# Nanobody design against a SnoaL-like polyketide cyclase

The target was a SnoaL-like polyketide cyclase from Planctomycetia.

Target sequence: MSDRNRTLSRRWFEEVWNERRTEAIEELMSVDVLGHSESGEISGLDAFQRFREQFLTAFPDLKFVVEDLIGVGDDVVVRWSASGTHAGDALGIEPCHRHVSVRGMTWHRFKDGLLVEAWDNWNQGALLQHLSELPDVDRDRRIKRRIELAERIREVREEVFGPTGGPEVARLLGLPARTWYSYETGVTIPAEVLLDFIKESGVSPNWLRSGEGPRYPRDAKAPGAKPEESTP

Starting nanobody, numbered sequentially along the chain: QVKLQESGGGLVQPGGSLRLSCASSVPLSSLAIVGWYRQAPGKQRELVAGILNNGITIYADSVKGRFTISRDDAKNTVFLQMNSLTTEDTAVYYCNAGTYEDIDGEPYWGQGTQVTVSS

All structures and outcomes here are computed predictions, plausible but untested by experiment.

## CDR2 and the target helix around I143

The first variant changed I to T at binder position 58, in CDR2, where isoleucine lay against the target's K144 and I147. The modelled interface deteriorated sharply, and the nanobody could not be placed reliably. Threonine was probably too small and polar to cover that surface, and the starting sequence remained the working design.

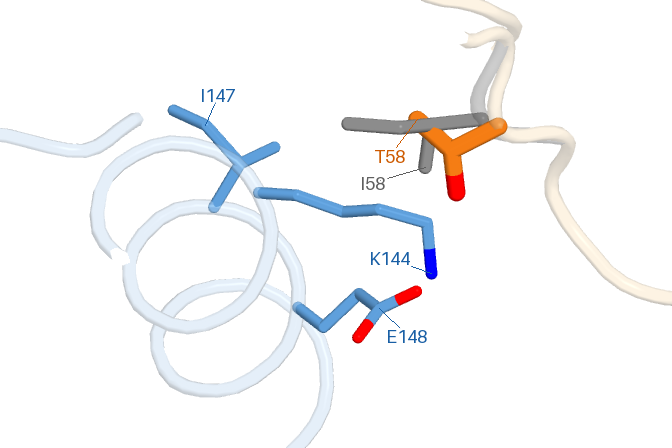
I to T at position 58, overlaid on the earlier pose, with the old side chain gray, the new one orange and target residues K144, I147 and E148 blue. In every panel, a dashed line is a polar contact in that particular model; some don't hold up in repeat predictions, and the text doesn't count them.

L to Q at position 52 replaced a CDR2 leucine that rested on the target's D140 and I143. This was predicted to impair binding severely. No dependable pose emerged, perhaps because an amide made a poor partner for nonpolar I143.

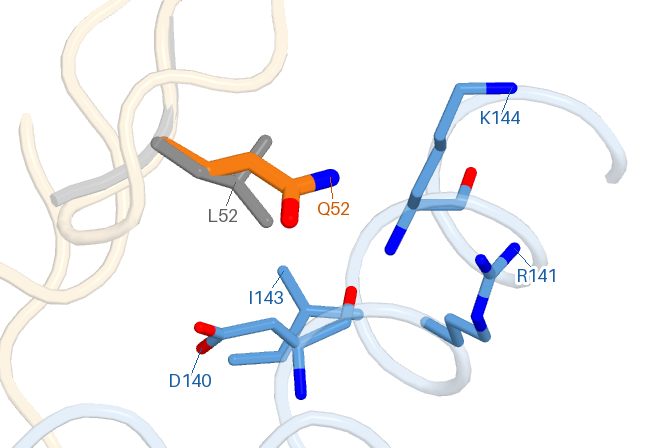
L to Q at position 52, overlaid on the earlier pose beside target D140, I143 and K144.

L to K at position 52 put a positive charge at the same contact. The modelled interface again deteriorated greatly, leaving the binding geometry uncertain. Lysine could in principle have paired with the target's D140, so leucine's hydrophobic fit seemed to matter more than charge.

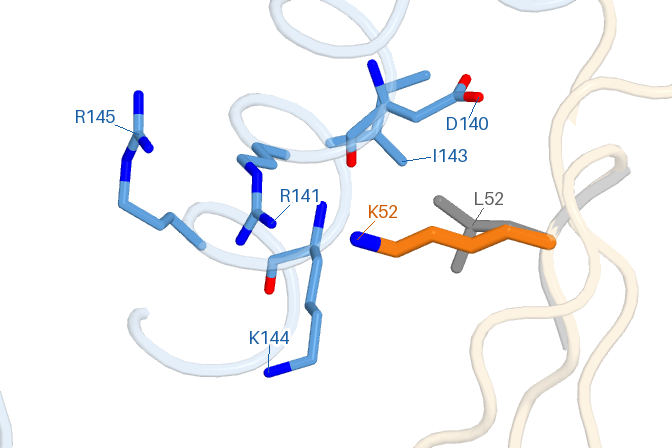
L to K at position 52, superposed on the earlier pose with target D140, R141, I143 and K144.

## The CDR loops along the helix and near T188

In CDR3, Y to A at position 100 removed a ring that leaned on the target's R139. The replacement was predicted to impair binding. Alanine only grazed R139, and the binder's D104 lost its hydrogen bonds to target T188. A methyl group was probably too short to cover the arginine.

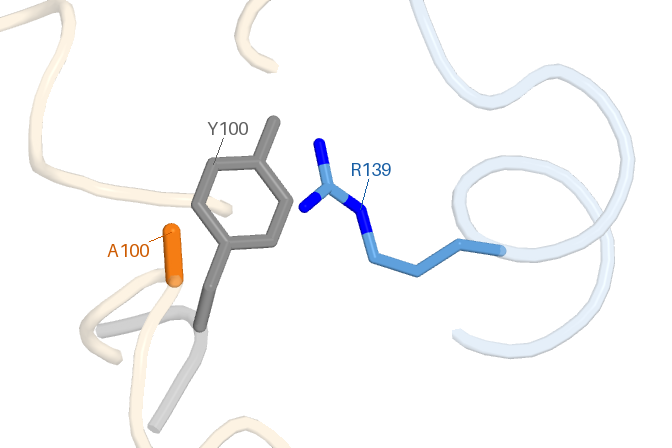
Y to A at position 100 beside target R139, with the old binder overlaid on the new pose.

N to E at position 54 altered a CDR2 asparagine that touched and hydrogen-bonded to the target's D140. The modelled interface deteriorated badly and had no trustworthy pose. Repulsion from the target's acidic D136 and D140 was a likely cause.

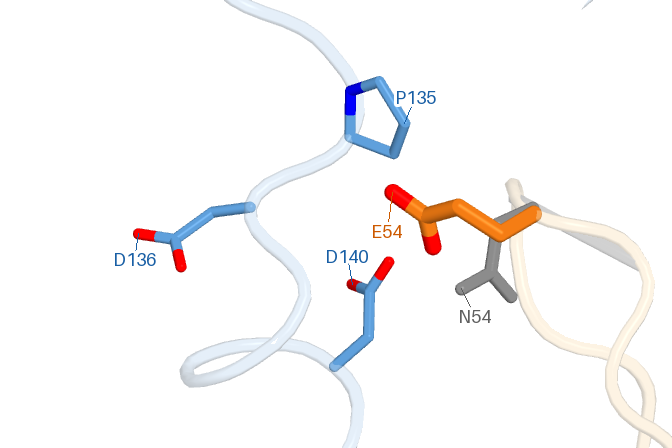
N to E at position 54, overlaid on the earlier pose near target P135, D136 and D140.

Y to I at position 100 exchanged the ring on target R139 for a branched aliphatic group. The modelled interface deteriorated. Isoleucine scarcely reached R139, the binder's I103 traded target I143 for R139, and the backbone hydrogen bond between binder D104 and target T188 disappeared. Branching close to the backbone may have limited its reach.

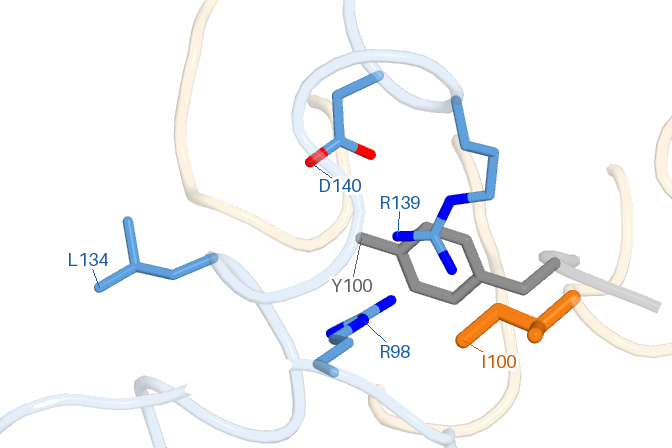
Y to I at position 100, with target R98, L134, R139 and D140.

D to L at position 104 replaced a CDR3 aspartate that formed a salt bridge with target R142 and sat against target T188, hydrogen-bonding to it partly through the backbone. This was predicted to impair binding greatly, and the nanobody's placement became unclear. Leucine can form neither salt bridges nor side-chain hydrogen bonds, which had probably anchored the loop.

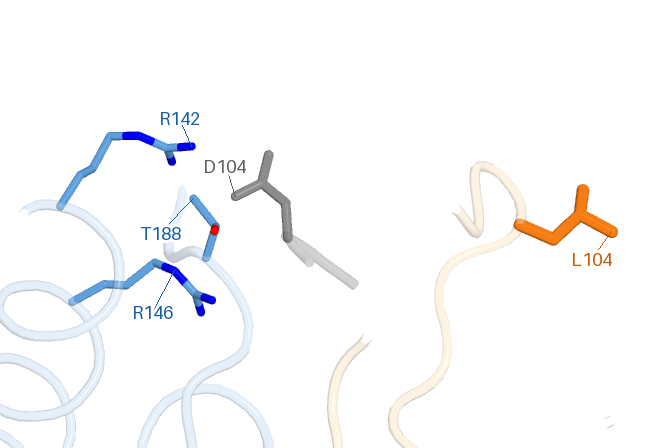
D to L at position 104, superposed on the earlier pose with target R142, R146 and T188.

Back in CDR2, N to D at position 53 changed a residue that only brushed the target's R98. The modelled interface deteriorated steeply, with no credible pose. That faint contact did not explain the result, though an added negative charge near target D140 may have contributed.

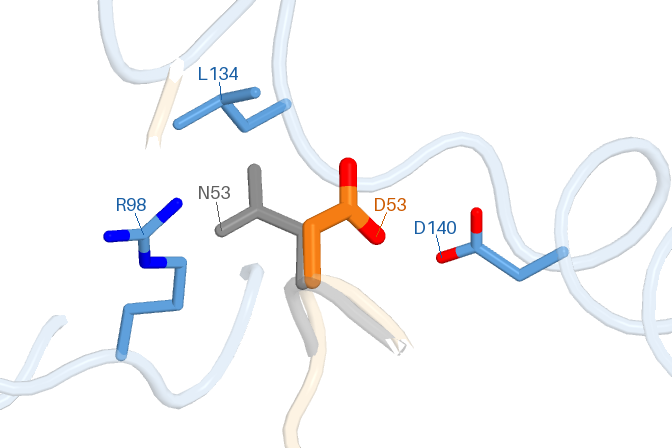
N to D at position 53, overlaid on the earlier pose near target R98, L134 and D140.

E to D at position 106 shortened a CDR3 side chain in light contact with the target's S182 and V187. Although it kept the charge, it was predicted to impair binding severely. The nanobody shifted, aspartate skimmed only V187, and binder D104 lost its backbone hydrogen bond to target T188. Glutamate's length may have helped seat the loop.

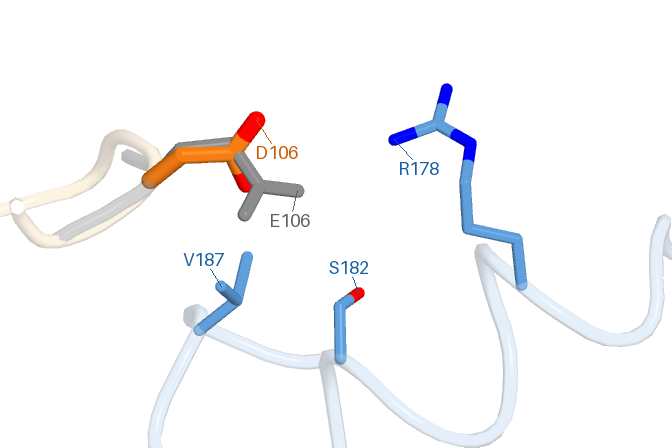
E to D at position 106 near target R178, S182 and V187, with the old binder overlaid on the new pose.

In CDR1, A to L at position 32 enlarged a residue that just reached the target's I143. The modelled interface deteriorated drastically, and no reliable arrangement was found. There may have been no room for leucine. The working design was still the starting sequence.

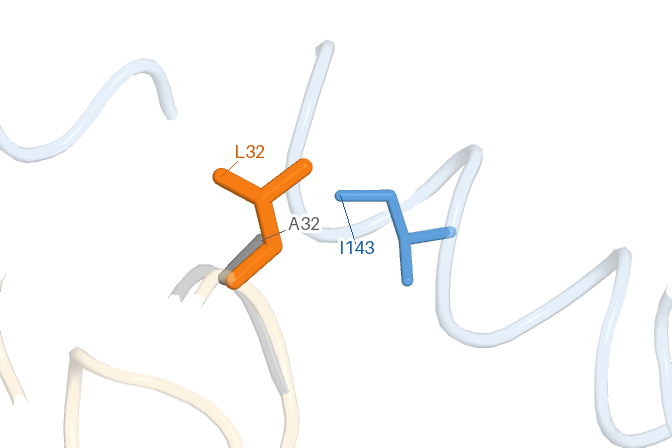
A to L at position 32, superposed on the earlier pose beside target I143.

## The helix face from D136 to I147

N to R at position 54 put a long, positive side chain in place of the asparagine bonded to target D140. The modelled interface improved, and this variant became the working design. Arginine lay against target D136, while the D140 contacts lapsed, as did the packing of binder I56 against target K144. Its charge probably suited this acidic patch.

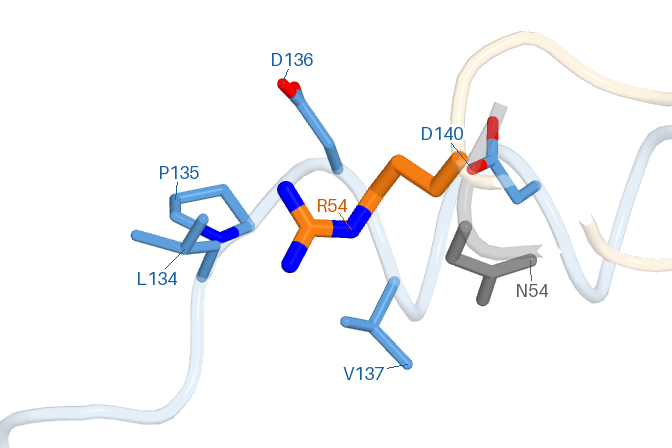
N to R at position 54, with target L134, P135, D136, V137 and D140.

On that background, I to D at position 33 replaced a CDR1 isoleucine nestled against the target's I143 and I147. It was predicted to impair binding heavily and gave no convincing pose. Burying a carboxylate against these hydrophobic residues was probably costly.

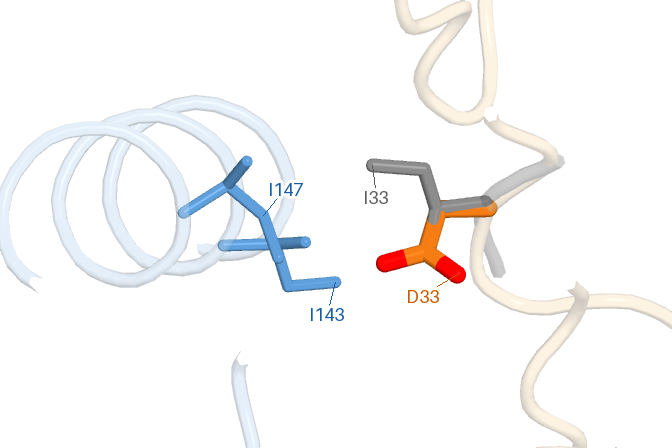
I to D at position 33, overlaid on the earlier pose with target I143 and I147.

Y to L at position 100 again removed the ring resting on target R139. The modelled interface was essentially unchanged in quality, and the working design kept tyrosine. Leucine maintained the R139 packing, joined by binder I103, and binder I56 regained target K144. Binder D104 lost its packing and backbone hydrogen bond with target T188. Unlike alanine and isoleucine, leucine apparently covered R139 adequately, although it was tried on a different background.

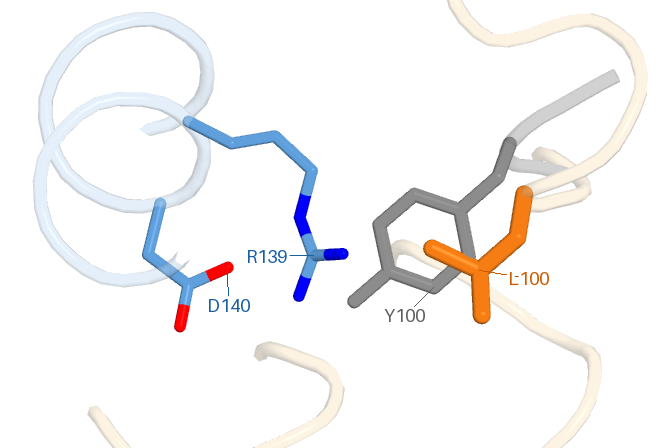
Y to L at position 100, with target R139 and D140.

R to H at position 54 exchanged the arginine lying on target D136 for a compact ring. This was predicted to improve binding, and histidine entered the working design. It packed against the target's D136 and V137 and hydrogen-bonded to D140. Target K144 gained packing from binder I56 and a hydrogen bond from the backbone of binder T57. Binder Y100 gained a hydrogen bond to D140, while binder I33 lost its packing on target I143. Histidine seemed to combine asparagine's hydrogen bonding with arginine's surface coverage.

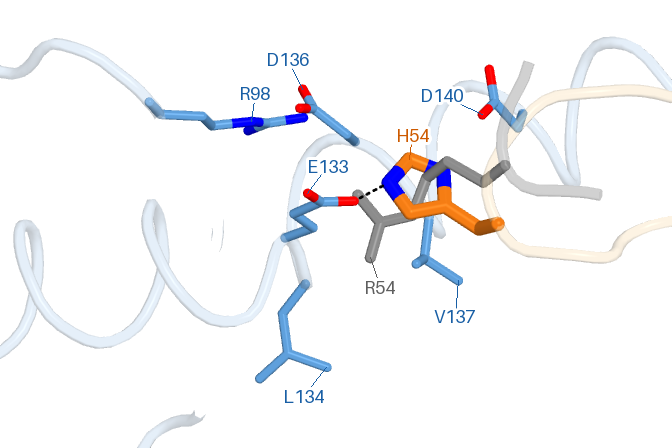
R to H at position 54, with target L134, D136, V137 and D140.

Y to K at position 100 replaced a tyrosine that by now hydrogen-bonded to the target's R139 and D140 and packed against both and I143. The modelled interface deteriorated, so tyrosine stayed. Lysine sat close to R139 and was probably repelled by it. Binder I33 and I103 gained packing on target I143 and R139 respectively, but binder H54 lost target V137, and binder D104 lost its backbone hydrogen bond to target T188.

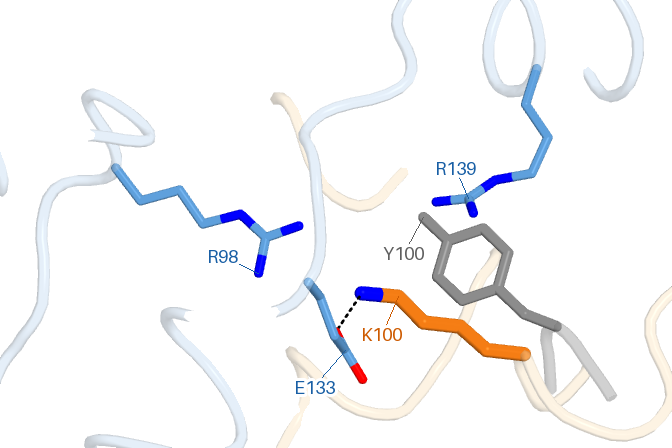
Y to K at position 100 near target R98, E133 and R139, with the old binder overlaid on the new pose.

## The whole interface

The best design differed from the start only by N to H at position 54. Its modelled interface was greatly improved and was predicted with confidence.

Final sequence: QVKLQESGGGLVQPGGSLRLSCASSVPLSSLAIVGWYRQAPGKQRELVAGILNHGITIYADSVKGRFTISRDDAKNTVFLQMNSLTTEDTAVYYCNAGTYEDIDGEPYWGQGTQVTVSS

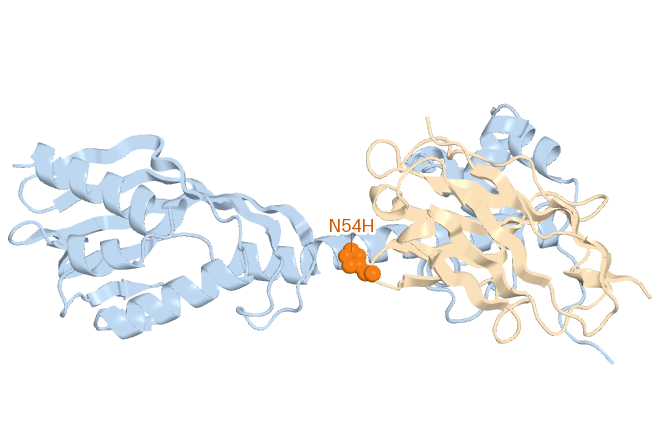
The final complex, with the target pale blue, the binder pale orange and the N to H replacement at position 54 as orange spheres.

The predictions favored hydrophobic binder residues I33, L52 and I58 against the target helix around I143, K144 and I147, with a small residue at binder position 32. At position 54, facing target D136 and D140, they preferred histidine, then arginine. Position 100 called for a side chain able to cover target R139, such as tyrosine or, where tried, leucine. Near target V187 and T188, they favored keeping binder D104 and E106. Framework contacts, including Y37 and W109 with target T185 and salt bridges to target R154 and E158, were never varied.

The predictions disfavored polar or charged replacements at binder positions 33, 52 and 58, acids at 53 and 54, and bulk at 32. They also argued against alanine, isoleucine or lysine at 100, leucine at 104 and a shorter acid at 106.